The target is a ketosteroid isomerase-like protein.

Target sequence: MTEELGVVQDFYAALADRDPAALLGALHEDFVLTLSPGLPLAVDREFRGRESAVANVWGRIPADVELHCEPDRKLPVGPGEFVVLGHYRGDGWSAPFAHVVSMRDGRIGSLRQITDTRSWPDLRAAG

Starting nanobody sequence, numbered sequentially along the chain: EVQLLESGGGEVQPGGSLRLSCAASGFTFSDYSMSWYRQAPGKQREWVSVIDPGGTTWLAESVKGRFTISRDNAKNTLYLQMSSLRAEDTAVYYCAKSNGPSGSRASSLNMPYWGQGTLVTVKP

Folding the sequences together gives this model.
């Protein structure tokens, strides 16, 4: 429990640090990312493999657009299962999120993102 | 002051090879993960590869099998060996340093430190 919560904390720190190696290190090799339907930037809603998720989602960094993933509460909800509540925040906007996080072999095996997609600005030009 | 100076870019025919270098100073190079990103004209900057302090490497799927990232901590230098180059690899390539040492939880900033970039052009 405590060790797995530490891995979840490391994942959010890696996002904040823009550190792809730390991010990949927190994720299982067979990691699956599932995004909310209707996000303005999402070509696909599901990304399989940790390198795919990093390259297609978190590794697309707009130089002139602020986007921060700010967790507020990390709630253990079962063995290796967490619900993380927080907000995405940018210049003049925010959107709440819940991440349903499942652990696998001591790393994050899956993350399902649920967010208020109507609160998201159009980020396609910036990424 | 952190400085990252990329070099090794140039024009190359399809199928060719280039080796990019990034000379780093102003920080303890061996403590940080180091990355390559690239930005094609009119596109977002995208992650290409990363190497951690221990030498573990990861690559984007689009370059897997063609690019190799490495580091020489004694020379404070990051490398990207590029082979089997394609027109879609044409971009400015940027060296990047993470905001904090690998494993740090102290950073709150979104933007890593960037070099000024080196242009790679793969002829059609």
């Amino acid at each position: 429990m405590t060790e797995e919560l530490g891995v979840v904390q490391d994942f959010y720190a890696a996002l904040a640090d823009r550190d792809p190696a730390a991010l990949l290190g927190a994720l299982h090799e067979d990691f699956v990312l599932t995004l909310s339907p209707g996000l303005p930037l999402a070509v696909d809603r599901e990304f399989r493999g940790r390198e795919s998720a990093v390259a297609n989602v978190w590794g697309r960094i707009p130089a002139d657009v602020e986007l921060h993933c700010e967790p507020d509460r990390k709630l253990p909800v079962g063995p290796g299962e967490f619900v993380v509540l927080g907000h995405y925040r940018g210049d003049g906007w925010s959107a709440p999120f819940a991440h349903v996080v499942s652990m696998r072999d001591g790393r994050i095996g899956s993350l399902r993102q649920i967010t208020d997609t109507r609160s998201w600005p159009d980020l396609r030009a910036a990424g | 002051e952190v400085q990252l100076l990329e070099s090794g870019g140039g024009e190359v025919q399809p199928g060719g090879s280039l080796r990019l270098s990034c000379a780093a100073s102003g920080f303890t190079f061996s403590d940080y993960s180091m990355s390559w990103y690239r930005q094609a004209p009119g596109k977002q900057r995208e992650w290409v590869s990363v190497i951690d302090p221990g030498g573990t490497t990861w690559l984007a799927e689009s370059v897997k099998g063609r690019f190799t990232i490495s580091r020489d901590n004694a020379k404070n230098t990051l490398y990207l060996q590029m082979s089997s180059l394609r027109a879609e690899d044409t971009a400015v390539y940027y060296c990047a340093k993470s905001n904090g040492p690998s494993g740090s939880r102290a950073s709150s900033l979104n933007m890593p430190y960037w070099g000024q970039g080196t242009l790679v052009t793969v002829k059609p």

All structures and effects on binding described here are computed, not measured.

The first candidate changes glycine 100 to phenylalanine in the binder's CDR3, which likely disfavors complex formation. Gly100 has no consistent contact with the target, and the Phe100 variant cannot be placed on it reliably, so the contacts do not explain the loss. The starting design remains the parent sequence, the best so far and the basis for the next edit.

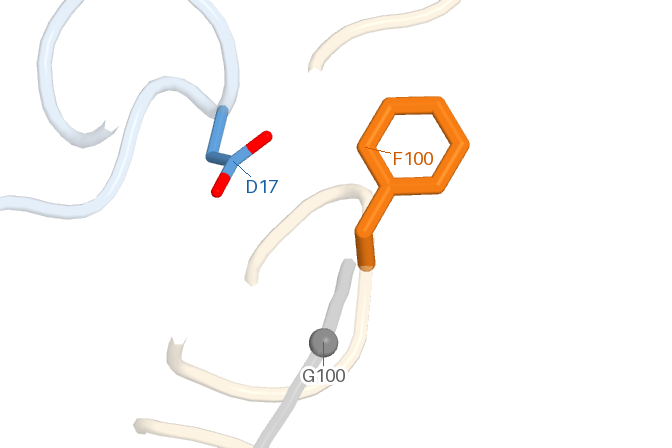
Glycine 100 to phenylalanine near target Asp17, with the old residue in gray, the new one in orange and the target in blue. Throughout, dashed lines are the polar contacts of just the one model drawn; the discussion ignores those that don't recur across predictions.

Within CDR1, changing serine 33 to glycine sharply decreases the binder's predicted affinity. Ser33 hydrogen-bonds to Asp19 in a target loop, whereas glycine has no hydroxyl to offer the carboxylate. That may account for the loss, although the variant gives no dependable complex to inspect. The edit is dropped.

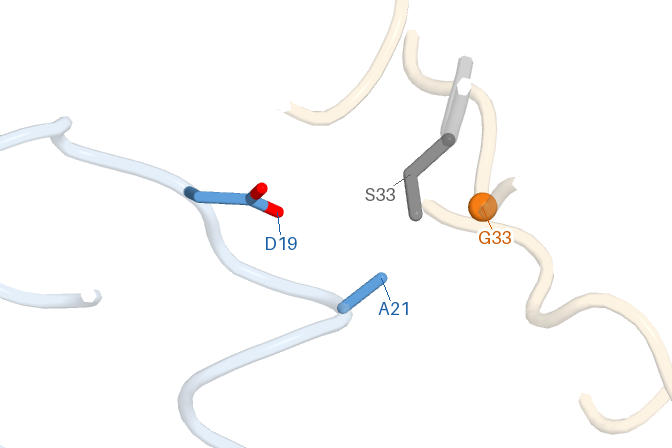
Serine 33 to glycine, with target Asp19 and Ala21.

Introduce serine 33 to asparagine together with serine 102 to leucine, and the prediction is a steep decline in binding. No clear binding arrangement emerges. Ser102 in CDR3 has no regular partner, which puts more suspicion on disturbing the bond from Ser33 to target Asp19, but the effects cannot be separated. Neither edit is kept.

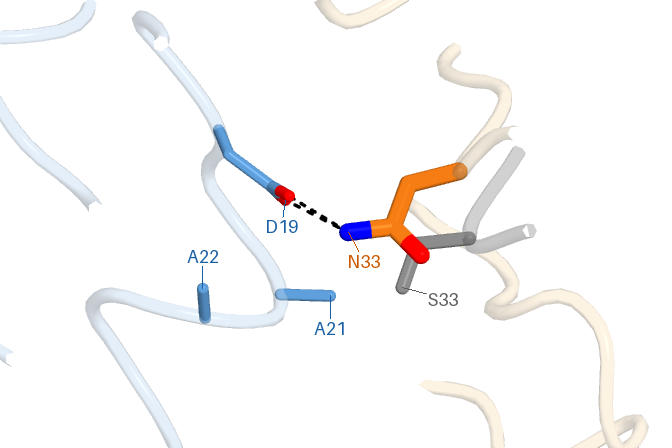
Serine 33 to asparagine, with target Asp19, Ala21 and Ala22.

Leucine 109 to glycine in CDR3 is likely, relative to the parent sequence, strongly beneficial for binding. Leu109 makes no lasting contact, and Gly109 only grazes target Ala16, Asp17 and His68. Elsewhere, binder Asn99 gains a hydrogen bond to the backbone of target Asp17, and framework Trp47 meets target Glu51. Losing the side chain and freeing the backbone may let CDR3 settle more closely. This candidate becomes the parent sequence.

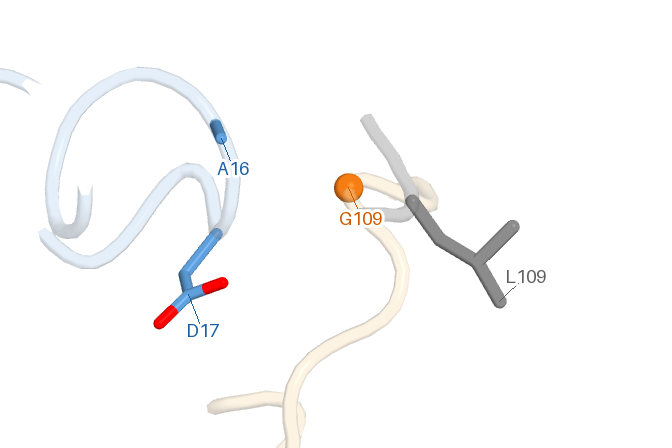
Leucine 109 to glycine, with target Ala16 and Asp17.

Modeled next are tryptophan 58 to histidine and serine 107 to phenylalanine, and together they appear to enhance binding. In CDR2, Trp58 lies against target Ala21, Leu24 and Glu51; the smaller, polar His58 keeps Leu24 and hydrogen-bonds to Glu51. In CDR3, Ser107 merely brushes target Asp17, while Phe107 rests on Ala13 in a target helix.

Binder Ser108 also gains backbone and side-chain hydrogen bonds to target Asp17, and the Gly109 backbone bonds to target Arg18. Either edit could be responsible for the improvement, and both enter the parent sequence.

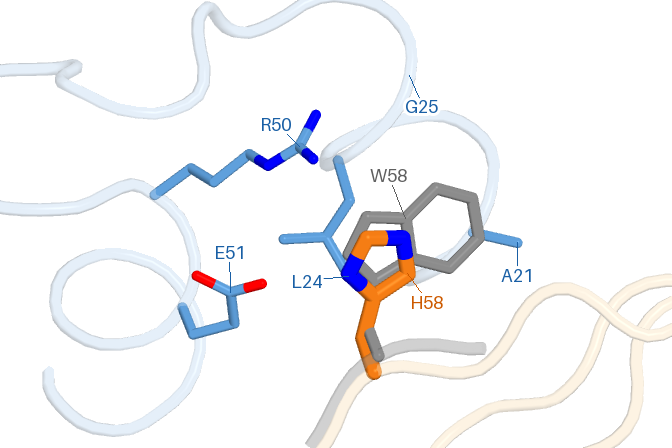
Tryptophan 58 to histidine, with target Ala21, Leu24, Arg50 and Glu51.

Proline 112 to aspartate in CDR3 likely disfavors complex formation by a wide margin. Pro112 sits against target Arg18, but Asp112 finds no stable partner despite its complementary charge. Binder Phe107 also leaves target Ala13, and Ser108 loses its bonds to target Asp17. The spread of these losses suggests that the rigid proline shapes the loop, and it stays.

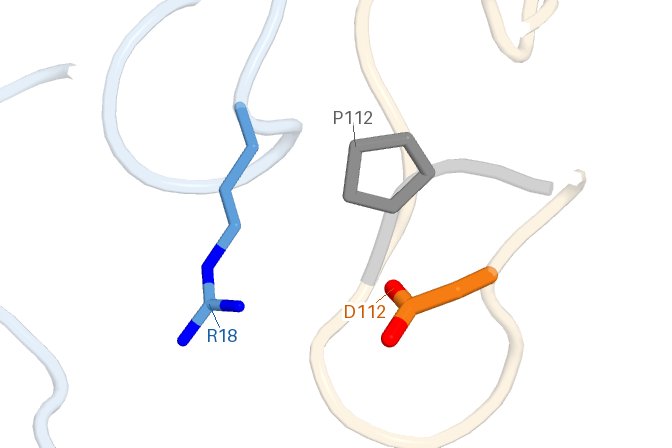
Proline 112 to aspartate, with target Arg18.

Within the binder, changing glycine 109 to phenylalanine decreases predicted affinity. The backbone bond to target Arg18 gives way to ring packing against target His68, and binder Asn110 gains a bond to target Asp17. However, Asn99 loses its bond to that aspartate's backbone, Arg105 its salt bridge with target Asp10, and Phe107 its contact with target Ala13. Accommodating the ring seems to cost the loop more than it returns, so glycine is retained.

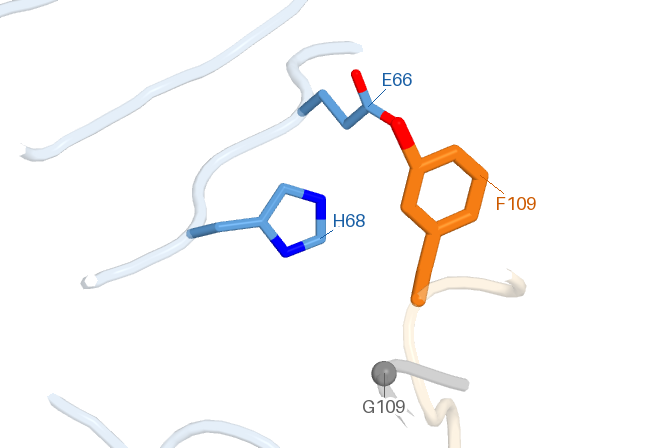
Glycine 109 to phenylalanine, with target Glu66 and His68 and the old binder overlaid on the new pose.

Introduce proline 112 to tyrosine, and the result is a large decline in predicted binding. Tyr112 keeps proline's contact with target Arg18, adds a hydrogen bond to it and reaches target Ile61. Binder Ser33 and Ser98 pick up target Asp19, and Tyr37 meets target Gly59.

Against these gains, Phe107 comes off target Ala13, and the backbones of Ser108 and Gly109 lose their bonds to target Asp17 and Arg18. The seating of this CDR3 stretch appears to matter more than the added contacts. The parent sequence stands.

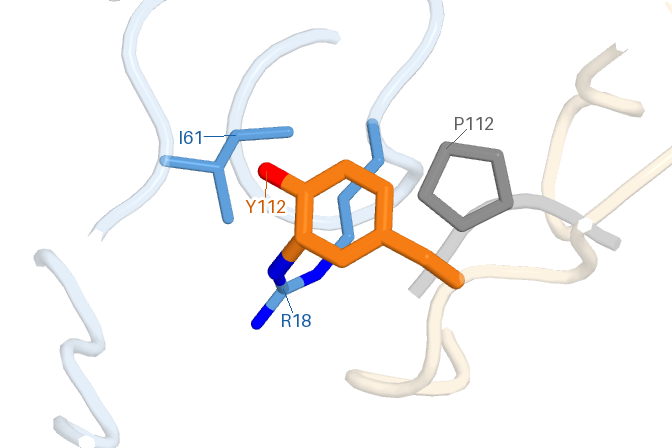
Proline 112 to tyrosine, with target Arg18 and Ile61.

Phenylalanine 107 to lysine is likely detrimental to binding relative to the parent sequence. Where the ring covers target Ala13, lysine only skims target Asp17, and the bonds from binder Ser108 and Gly109 to target Asp17 and Arg18 disappear. A flexible, charged chain is probably a poorer anchor on this small nonpolar patch, even with an acid nearby. Phe107 is kept.

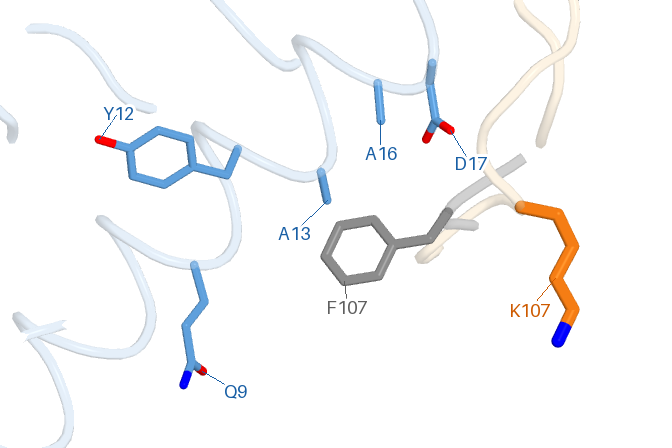
Phenylalanine 107 to lysine, with target Tyr12, Ala13, Ala16 and Asp17.

The next candidate models valine 50 to phenylalanine with phenylalanine 107 to leucine, and the pair appears to impair binding severely. In the parent sequence, Val50 of CDR2 fits against target Pro20 and Ala21, and Phe107 against target Ala13. The variant has no trustworthy placement. Crowding at position 50 and loss of the flat ring at 107 are both plausible causes, and neither edit goes forward.

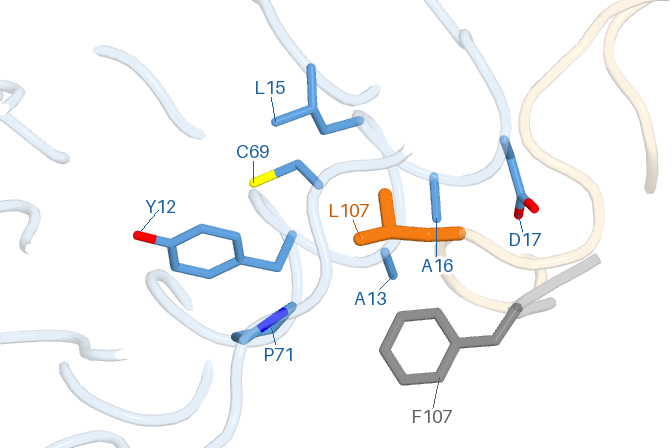
Phenylalanine 107 to leucine, overlaid on the parent's pose, with target residues including Tyr12, Ala13, Ala16 and Asp17.

Proline 112 to phenylalanine likely disfavors complex formation heavily. The complex is too uncertain to show what replaces proline's contact with target Arg18. With aspartate and tyrosine also faring badly, the simplest inference is that this position needs proline's compact shape and constrained backbone. The edit is set aside.

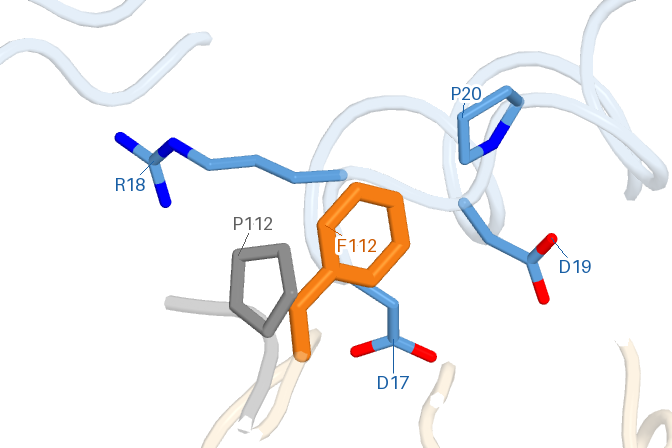
Proline 112 to phenylalanine, overlaid on the parent's pose, with target Asp17, Arg18, Asp19 and Pro20.

Changing serine 33 to threonine and methionine 111 to leucine greatly decreases the binder's predicted affinity. In this parent sequence, Ser33 lightly touches target Ala21, while Met111 in CDR3 lies against target Arg18 and Ile61. Both edits look conservative, but each adds a branch that may fit poorly. With no reliable complex, neither can be singled out, and both are discarded.

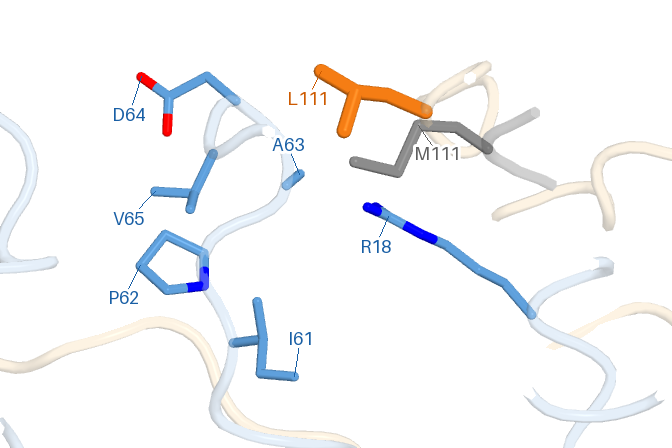
Methionine 111 to leucine, with target Arg18 and the stretch from Ile61 to Val65.

Introduce serine 33 to valine alone, and what follows is a steep fall in predicted binding. The variant settles into no convincing arrangement, and serine's faint contact with target Ala21 hardly explains so large a loss. The site may have little room for a branch, or may need a hydroxyl near target Asp19. Ser33 stays.

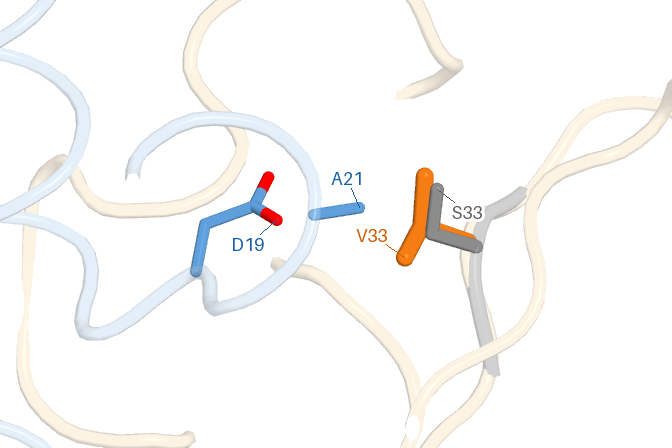
Serine 33 to valine, overlaid on the parent's pose, with target Asp19 and Ala21.

Glycine 109 to leucine, which restores the starting residue, is likely detrimental to binding compared with the parent sequence. The backbone bond to target Arg18 dwindles to a glancing contact, binder Phe107 loses target Ala13, and Ser108 releases target Asp17. As with phenylalanine, a bulky side chain here seems to unseat its neighbors, so Gly109 is carried on.

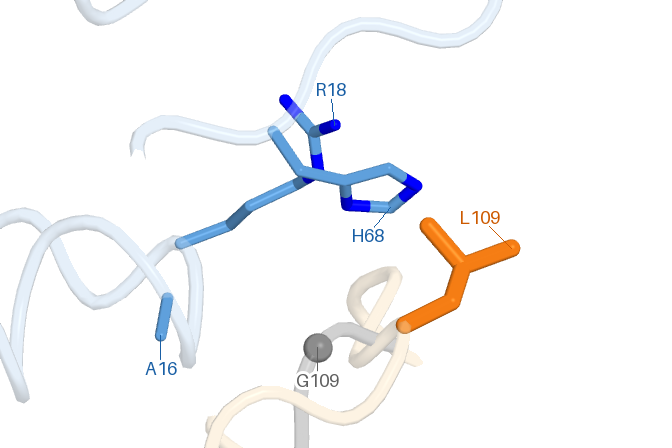
Glycine 109 to leucine, with target Ala16, Arg18 and His68.

Glycine 100 to phenylalanine is modeled again, now on the current parent sequence, and it appears to enhance binding. Gly100 has no regular contact, and Phe100 only just reaches target Asp17. Its neighbor Asn99 switches its hydrogen bond from the backbone of that aspartate to the side chain, while Gly109 gives up its bond to target Arg18.

The benefit may come through loop shape, since the ring itself touches so little. The same edit is unfavorable in the starting design, so its value apparently depends on the edits adopted since. Phe100 joins the parent sequence.

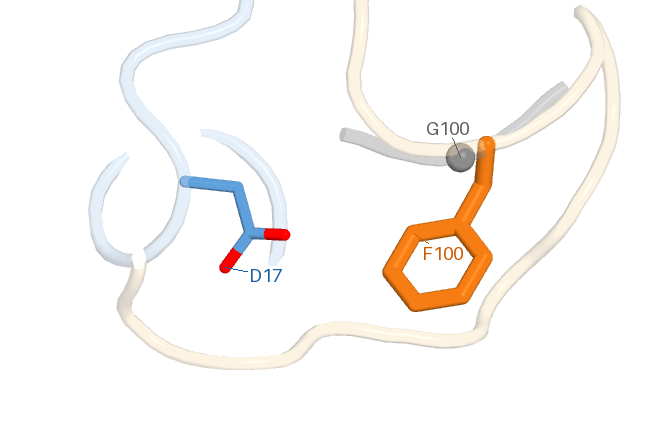
Glycine 100 to phenylalanine, with target Asp17.

Serine 33 to glutamine likely disfavors complex formation to a large degree. Serine makes only marginal contact with target Ala21, and the Gln33 complex is too ill-defined to compare. Glutamine can form hydrogen bonds, so polarity alone seems insufficient; serine's combination of small size and a hydroxyl best fits the results here. The edit is not kept.

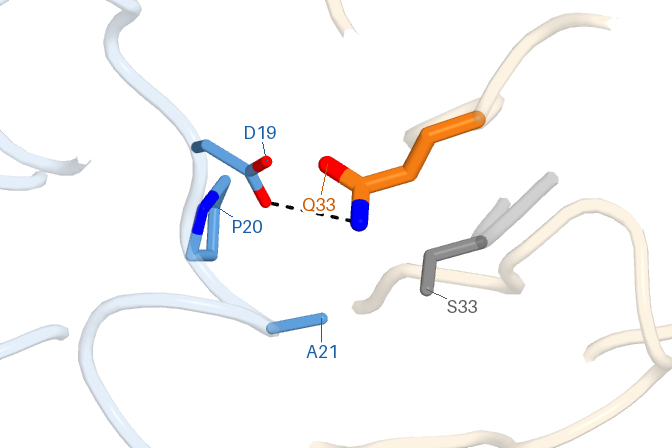
Serine 33 to glutamine, with target Asp19, Pro20 and Ala21.

Within the binder, changing histidine 58 to leucine and phenylalanine 107 to isoleucine sharply decreases predicted affinity. Leu58 contacts target Leu24, Glu51, Val54 and Ala55, but cannot reproduce histidine's hydrogen bond to Glu51. Ile107 holds only target Ala13, where Phe107 now spans Ala13 and Ala16.

The binder also shifts on the target, and framework Gln44 and Arg45 lose target Ile61, including the backbone pairing made by Arg45. New nonpolar contacts apparently fail to compensate, though which edit causes the shift is unresolved. Both are dropped.

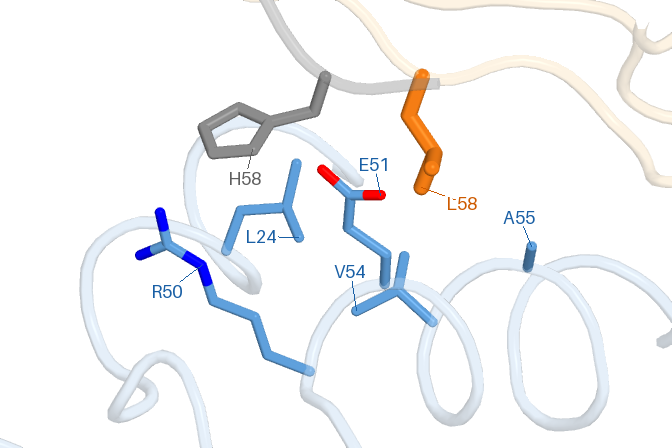
Histidine 58 to leucine, with target Leu24, Arg50, Glu51, Val54 and Ala55.

The best design overall carries tryptophan 58 to histidine, glycine 100 to phenylalanine, serine 107 to phenylalanine and leucine 109 to glycine. It is predicted to bind far better than the starting design, and its interface is modeled with confidence.

Final sequence: EVQLLESGGGEVQPGGSLRLSCAASGFTFSDYSMSWYRQAPGKQREWVSVIDPGGTTHLAESVKGRFTISRDNAKNTLYLQMSSLRAEDTAVYYCAKSNFPSGSRAFSGNMPYWGQGTLVTVKP

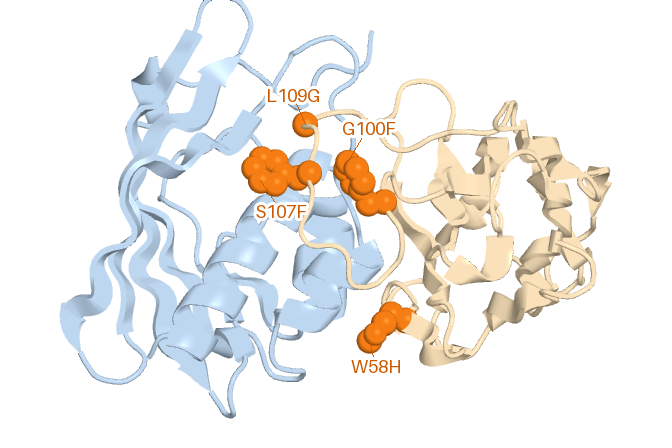
The whole final complex, with the target in pale blue, the binder in pale orange and side chains that differ from the start as orange spheres.

The predictions favor a binder that uses its framework as well as its loops. Trp47 spreads over target Pro20, Leu24, Glu51, Val54, Ala55 and Gly59, while Tyr37, Gln44, Arg45 and Trp114 gather around target Ile61. The backbones of Arg45 and Trp47 pair with those of target Ile61 and Gly59, and Glu46 forms a salt bridge with target Arg60. No candidate edits these framework residues, so the case for keeping them rests on their modeled contacts.

In CDR3, the predictions favor hydrogen-bonding groups directed at target Asp17, supplied by Asn99, Ser108 and the Gly109 backbone. Around them, the preferred loop has an aromatic ring at 107 over target Ala13 and Ala16, a positive Arg105 opposite target Asp10, and nonpolar Met111 and Pro112 against target Arg18. Glycine at 109 and proline at 112 appear to make that shape possible, and phenylalanine at 100 helps only in the edited background. In the other loops, small Ser33 is strongly preferred; compact Val50 and a His58 that bonds to target Glu51 are also favored, though only on the evidence of paired edits.

The predictions argue against bulk at 109, lysine at 107, and replacing Ser33 or Pro112. They also weigh against extra local contacts that come at the cost of the CDR3 hold on target Ala13 and Asp17 or the framework's hold on target Ile61.